# Reading a minibinder's interface with a penicillinase repressor

The binder covers a patch of helices and adjoining loops on the penicillinase repressor from Planctomycetales, a surface that mixes nonpolar, polar and charged side chains. Every structure and binding effect described here is computed, not measured.

Target sequence: MAKSNSKRPALSPLEHAVMQIVWSDQPLTGEDVRERMDETHGLKTSTVRTLLRRLEAKGYVTHDIEGRTFIYRATVEQTNVAASAVRSIVDKFCSGSVENLLVGLVDDKLISSERLQELAQQIASAEEEQAKHNKPKRTKRS

Starting binder, 69 residues: HMSDEEYKRRAKKEAKKLAEKLGVDENSEDIEYAFGADPEDAEKVGRKLFKSEEDYQIFLKYMKLFRNN

Co-folded model of the target and the binder:
């Protein structure tokens, strides 16, 4: 079984910070990224350019050319990258058990048991709605 | 004395060694970049990568040793 999301090299901490900006504000230039990182990181243009090159080599972003300027966009969804990171944590620290991870989150009060139950109900309702949409409709005439 | 390719190879190896020593393998590429950056930028990068003062001082020591060779 191929793990499609696990084929990309992992993000470094600085690369992750850049990706947060790209996912939020794409399409954007490298200078746009630097400006948005300035208050939190204060990195030089050359550093941000290096991070964007590394991200492109890893398959997380691509660019178009507008005039002489690169315009960057993400090539993967943030949720897909997040799901891969969670799977890695589950495998390394939770013995492959997503259930153990969820119990730990509740025990540490990162999510309430009430909120988790509410989310489960929302998911079940969404699945029921999808099933109605996908089911062939029986017609009945008396 | 060193070719650009040997310098880059050594930086990658030493950055990986430091990252393994401190248990932060995810930082290896950012450490490698810092080893070749100017000192002010390298210190800013190091402050973002290493939250404890002890780890940050170890990073500065490795960076200085790498640059003096």
């Amino acid at each position: 079984m191929a793990k499609s999301n696990s084929k990309r090299p992992a993000l470094s901490p600085l690369e992750h910070a850049v990706m947060q900006i790209v996912w939020s504000d794409q399409p954007l230039t490298g200078e746009d990224v630097r400006e948005r990182m300035d208050e939190t990181h204060g990195l030089k243009t050359s550093t941000v350019r290096t991070l964007l090159r590394r991200l492109e080599a890893k398959g997380y972003v691509t660019h178009d050319i507008e005039g002489r300027t690169f315009i960057y966009r993400a090539t993967v969804e943030q949720t897909n990258v997040a799901a891969s990171a969670v799977r890695s944590i589950v495998d390394k620290f939770c013995s492959g058990s997503v259930e153990n991870l969820l119990v730990g989150l509740v025990d540490d009060k990162l999510i309430s048991s009430e909120r988790l139950q509410e989310l489960a109900q929302q998911i079940a309702s969404a699945e029921e709605e999808q099933a109605k949409h996908n089911k062939p409709k029986r017609t009945k005439r008396s | 004395h060193m070719s650009d390719e040997e310098y880059k190879r050594r930086a990658k190896k030493e950055a990986k060694k430091l990252a393994e020593k401190l248990g932060v393998d995810e930082n290896s590429e950012d450490i490698e970049y810092a080893f070749g950056a100017d000192p002010e930028d390298a210190e800013k990068v190091g402050r973002k990568l290493f939250k404890s003062e002890e780890d940050y001082q170890i990073f500065l020591k490795y960076m200085k040793l790498f640059r003096n060779n």

The binder's second helix faces target Ser12 to Glu15, along with Thr47, Thr50, Arg54 and Lys58. Its third helix lies against target Pro13, Leu14 and the stretch from Thr40 to Thr47. Both chains have a residue 44, initially lysine in each. Every round applies one or more swaps to the incumbent, the best binder design so far.

## Round 1

Is Asp30Phe harmful or helpful to the complex?

Result: Very harmful, by prediction.

Binder Asp30 hydrogen-bonds to target Ser12 and the Leu14 backbone, and forms a salt bridge with Arg54. Phenylalanine can make none of these bonds, which may be why the variant cannot be placed reliably on the target. The starting design stays.

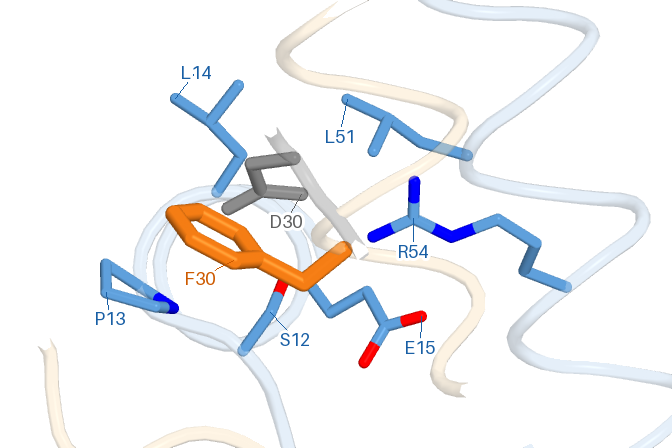
Asp30Phe overlaid on the earlier pose, with the old side chain gray, the new one orange, and target residues including Ser12, Leu14 and Arg54 blue. Throughout, dashed lines are the polar contacts of just the one model drawn; the text follows the consensus of the predictions, so the two can differ.

## Round 2

If the incumbent acquires Lys44Leu and Val45Glu, which way does binding move?

Result: Sharply downward, as modelled.

Binder Lys44 hydrogen-bonds to the target's Gly42 backbone, while Val45 rests against target Leu14. The variant has no trustworthy docked position and is dropped. Losing that bond and putting a charge beside leucine are both plausible costs.

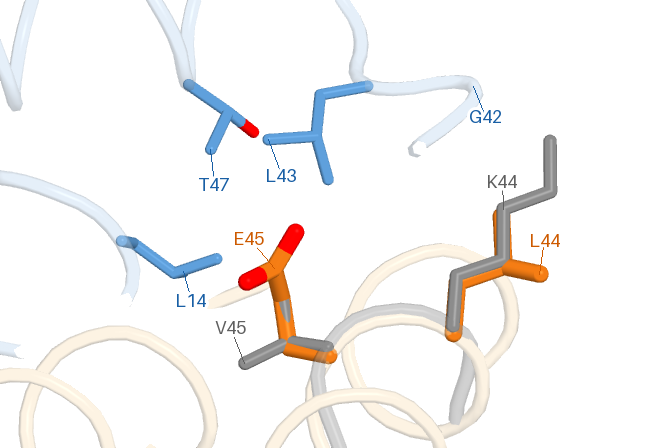
Val45Glu and Lys44Leu on the earlier pose, with target Leu14, Gly42 and Leu43.

## Round 3

Would Val45Ile compromise the binder's hold?

Result: Unlikely; the hold is predicted to tighten.

Isoleucine keeps valine's contact with target Leu14 and also reaches Leu43, so its extra carbon probably fills nonpolar space. Nearby, binder Asp41 gains packing against target Leu43, and binder Tyr33 against Leu51 and Arg54. Binder Asp30 loses its salt bridge, and Tyr33 its hydrogen bond to target Thr47. Ile45 is carried forward.

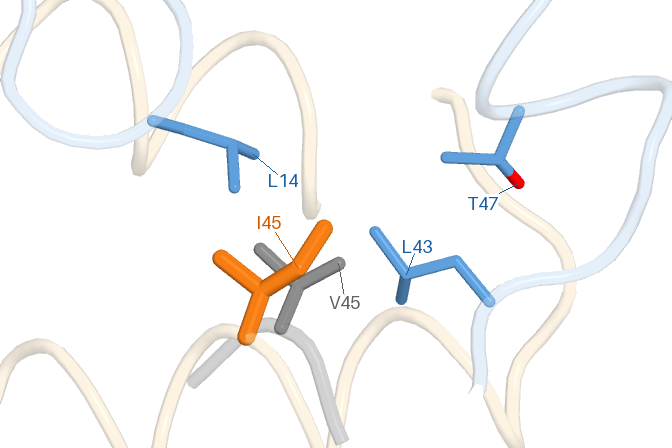
Val45Ile beside target Leu14, Leu43 and Thr47.

## Round 4

Is the variant with Asp41Lys and Lys48Tyr worse at binding than the incumbent?

Result: Yes, it is predicted to be far worse.

Binder Asp41 hydrogen-bonds to target Thr47 and the target's Lys44 backbone. Binder Lys48 bonds to the target's Thr40 backbone and leans on His41. Reversing a charge next to a target lysine may be costly, but the variant's placement is uncertain and neither swap is isolated. Both are discarded.

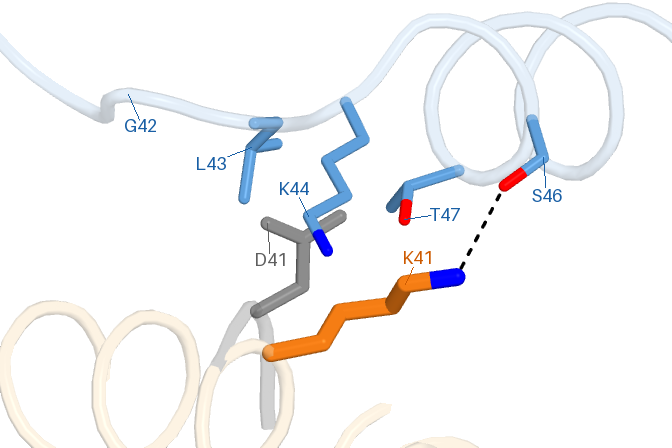
Asp41Lys with target Leu43, Lys44 and Thr47.

## Round 5

With Tyr33Leu and Lys44Glu, does the binder gain or lose affinity?

Result: It gains predicted affinity.

Binder Tyr33 hydrogen-bonds to target Glu15 and touches Leu51 and Arg54; leucine instead settles against Thr47, Thr50 and Leu51, whose methyl groups may suit a compact nonpolar side chain. Binder position 44 trades its Gly42 bond for contact with target Leu43, and binder Glu29 gains a backbone hydrogen bond to target Arg54. Both swaps are kept, with their separate contributions unknown.

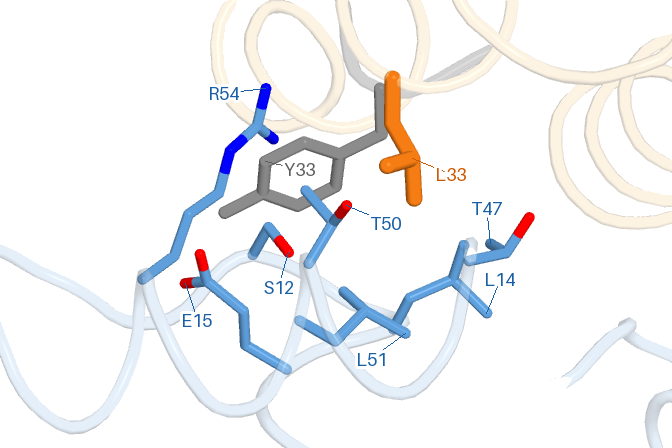
Tyr33Leu among target Glu15, Thr47, Thr50 and Leu51.

## Round 6

Do Asp41Lys and Glu44Leu harm or help the complex?

Result: They harm the modelled complex severely.

Both original residues touch target Leu43, and no dependable arrangement emerges without them. Lysine cannot accept hydrogen bonds as binder Asp41 does and may repel target Lys44, although the new leucine could also contribute. The incumbent stands.

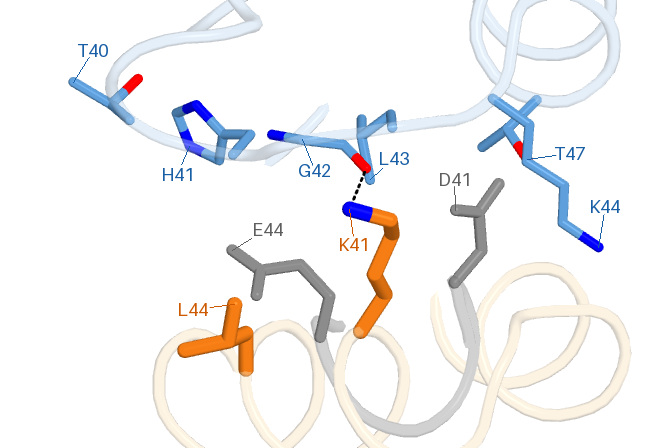
Asp41Lys and Glu44Leu near target Leu43, Lys44 and Thr47.

## Round 7

Suppose the incumbent takes on Leu33Phe and Ile45Val: where does binding go?

Result: Far downward, in the prediction.

Phenylalanine retains leucine's partners and adds target Leu14, while valine gives up Leu43. Binder Glu44 picks up target His41, but binder Glu32 loses a salt bridge to target Arg54. Undoing round 3 probably explains some of the decline; the ring's own effect is unclear. Neither swap stays.

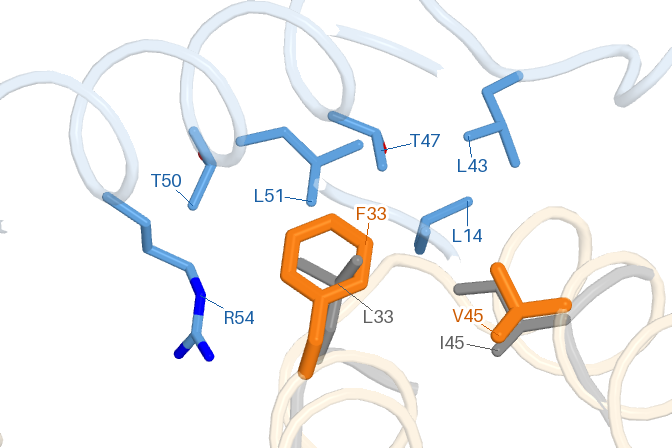
Leu33Phe and Ile45Val with target Leu14, Leu43, Thr50 and Leu51.

## Round 8

Are Glu29Asp and Ile45Tyr likely to compromise the hold?

Result: Yes, the computed hold is much weaker.

Binder Glu29 forms a salt bridge with target Lys58, and Ile45 fits against target Leu14 and Leu43. Tyrosine may be too bulky there, but with no credible pose for the pair, this remains a guess. The incumbent is unchanged.

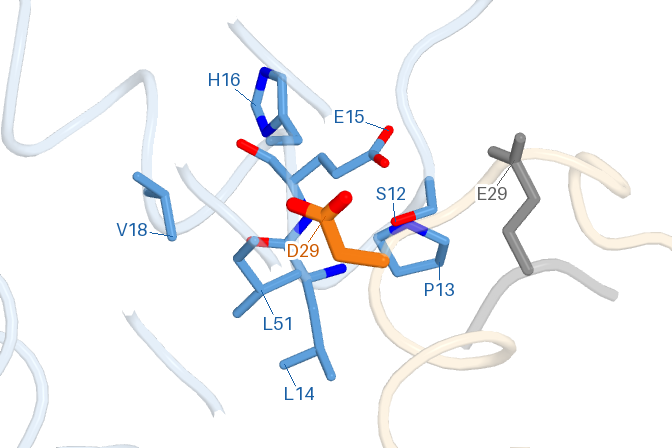
Glu29Asp superimposed on the earlier pose, with target Ser12, Leu14 and Glu15.

## Round 9

Does the variant with Asp41Met and Glu44Asp bind worse than the incumbent?

Result: Yes, its expected binding is much worse.

Methionine touches target Thr47 but lacks aspartate's hydrogen bonds. The shortened binder residue 44 leaves target Leu43 and only grazes Gly42. Binder Glu32, Asp38 and Ile45 lose contacts with target Arg54, Lys44 and Leu43, respectively. A new contact between binder Glu26 and target Pro13 apparently cannot compensate, and the pair is rejected.

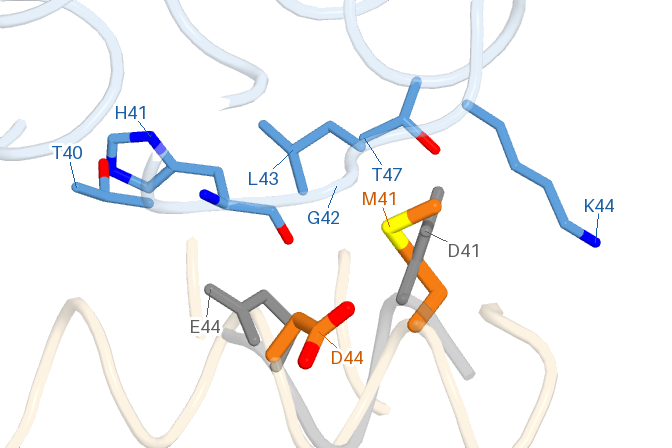
Asp41Met and Glu44Asp facing target Gly42, Leu43, Lys44 and Thr47.

## Round 10

Is affinity gained or lost with Glu44Lys and Lys48Ser?

Result: Gained, according to the prediction.

The restored binder Lys44 leaves target Leu43 and again hydrogen-bonds to the Gly42 backbone, where a carbonyl oxygen suits its amino group. Ser48 gives up the bond to target Thr40 and just brushes Leu14 and His41, while binder Leu49 gains contact with target Pro13. Either swap could drive the gain, and both enter the incumbent.

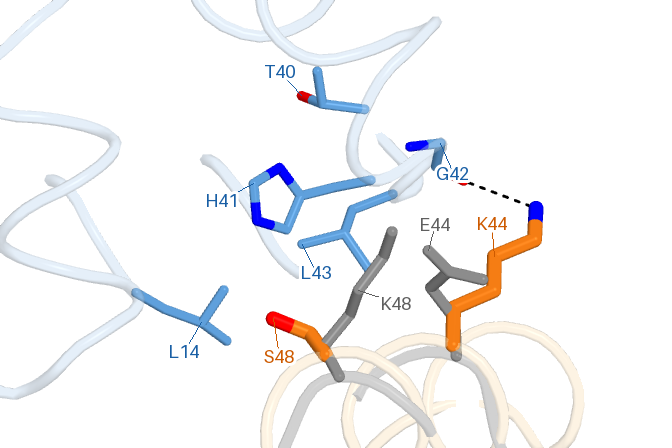
Glu44Lys and Lys48Ser alongside target Thr40, His41 and Gly42.

## Round 11

Is Ser48Phe harmful or helpful at this interface?

Result: Neither; the predicted effect is roughly neutral.

Where serine hardly reaches the target, phenylalanine lies against Pro13, Leu14 and His41. The contacts do not explain why this added packing brings no clear benefit. Ser48 stays.

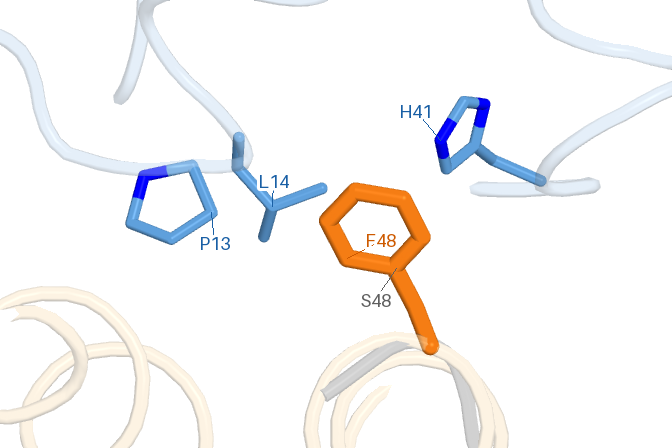
Ser48Phe with target Pro13, Leu14 and His41.

## Round 12

If Leu33Phe and Asp41Pro are introduced, which direction does binding take?

Result: Steeply downward, as computed.

Binder Leu33 sits against target Thr47, Thr50 and Leu51, and Asp41 bonds to target Lys44 and Thr47. The variant's contacts cannot be assigned with confidence. Proline removes the bonding carboxylate and may disturb the third helix, while the ring may crowd its neighbours. Neither is retained.

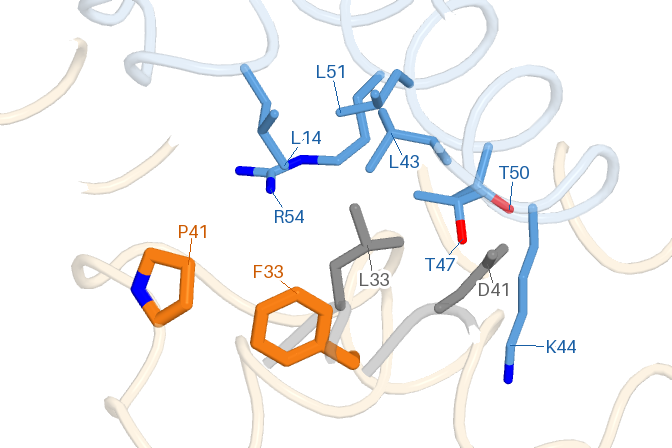
Leu33Phe and Asp41Pro near target Lys44, Thr47, Thr50 and Leu51.

## Round 13

Would Glu29Asp and Asp30Glu loosen the binder's hold?

Result: Yes, the predicted hold loosens greatly.

Binder position 29 keeps its links to target Arg54 and Lys58, and Glu30 still bonds to target Ser12 and the Leu14 backbone. Farther away, binder Lys44 and Leu49 lose packing against target Gly42 and Pro13, respectively. Altered side-chain lengths may shift the binder, but the contacts hardly account for so large a drop. The incumbent remains.

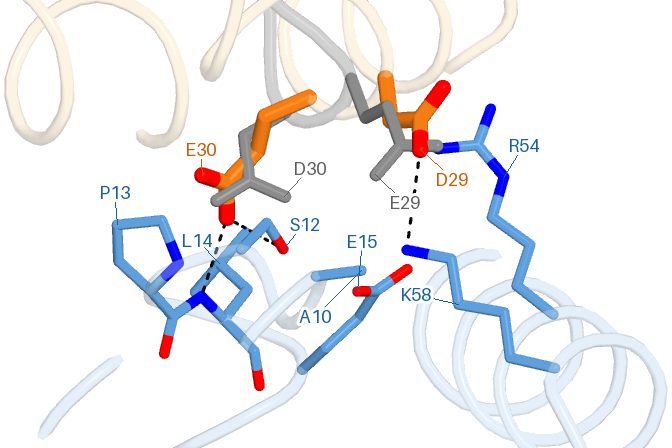
Asp30Glu and Glu29Asp with target Ser12, Leu14, Arg54 and Lys58.

## Round 14

Is the Asp30Val variant a worse binder than the incumbent?

Result: Yes, far worse in the model.

Valine is close to aspartate in size but cannot reproduce its hydrogen bonds to target Ser12 and the Leu14 backbone. No convincing complex emerges, suggesting that the site needs polar chemistry. Asp30 stays.

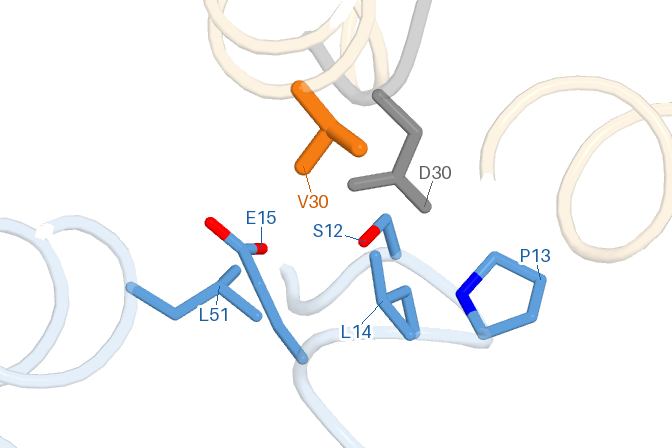
Asp30Val beside target Ser12, Pro13 and Leu14.

## Round 15

Does the present incumbent gain or lose affinity with Asp30Phe?

Result: It loses a great deal of predicted affinity.

As in round 1, the ring replaces the group that bonds to target Ser12 and Leu14, and the binder's position becomes uncertain. The swaps adopted since then do not rescue it, so it is set aside.

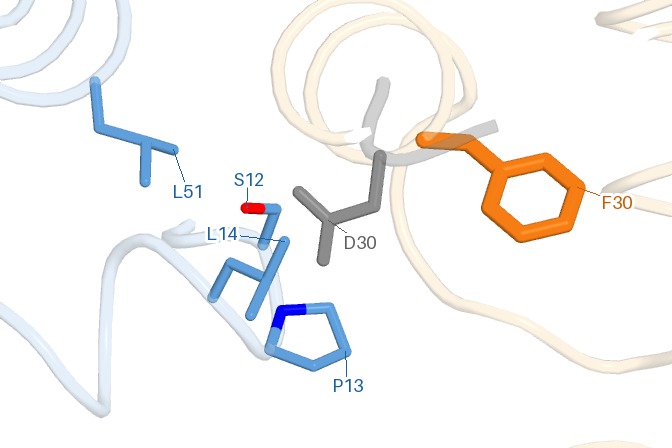
Asp30Phe mapped onto the earlier pose, with target Ser12, Pro13, Leu14 and Leu51.

## Round 16

Were the incumbent to acquire Glu29Arg and Lys44Ser, how would binding move?

Result: Strongly downward, by prediction.

Arginine removes a like-charge pairing with target Glu15, but sacrifices the Lys58 salt bridge and brings positive charge close to both Arg54 and Lys58. Binder Ser44 bonds to the target backbone at His41 instead of Gly42. Repulsion and the altered loop contact may both matter, and neither swap is adopted.

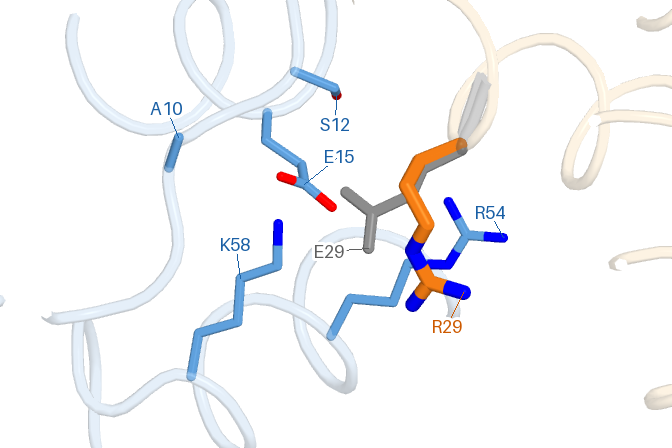
Glu29Arg among target Glu15, Arg54 and Lys58.

## What this target wants from a binder

The best design comes from round 10 and differs from the start by Tyr33Leu, Val45Ile and Lys48Ser. Its predicted binding is far better, and its interface is modelled with confidence.

Final sequence: HMSDEEYKRRAKKEAKKLAEKLGVDENSEDIELAFGADPEDAEKIGRSLFKSEEDYQIFLKYMKLFRNN

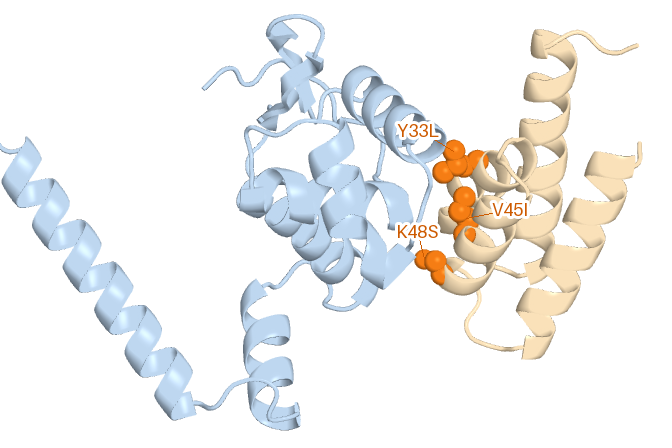
The whole final complex, with the target pale blue, the binder pale orange, and side chains that differ from the start as orange spheres.

The predictions favor aspartates at binder positions 30 and 41. Asp30 bonds to target Ser12 and the Leu14 backbone, and single swaps show its importance directly. Asp41 bonds to target Thr47 and the Lys44 backbone; every replacement fares badly, though always alongside another swap.

For packing, they favor medium-sized aliphatic side chains: isoleucine at binder position 45 against target Leu14 and, on evidence from paired swaps, leucine at 33 against target Thr47, Thr50 and Leu51. Around these, the best design matches binder Glu29 with target Lys58, binder Asp38 and Glu40 with target Lys44, and binder Lys44 with the target's Gly42 backbone. Binder position 48 accepts serine or phenylalanine about equally.

The predictions argue most clearly against nonpolar residues at binder position 30. Less directly, they discourage losing the acid at 41, placing a positive charge at 29, putting glutamate or tyrosine at 45, and changing the lengths of the acids at 29 and 30, even when their charge is preserved.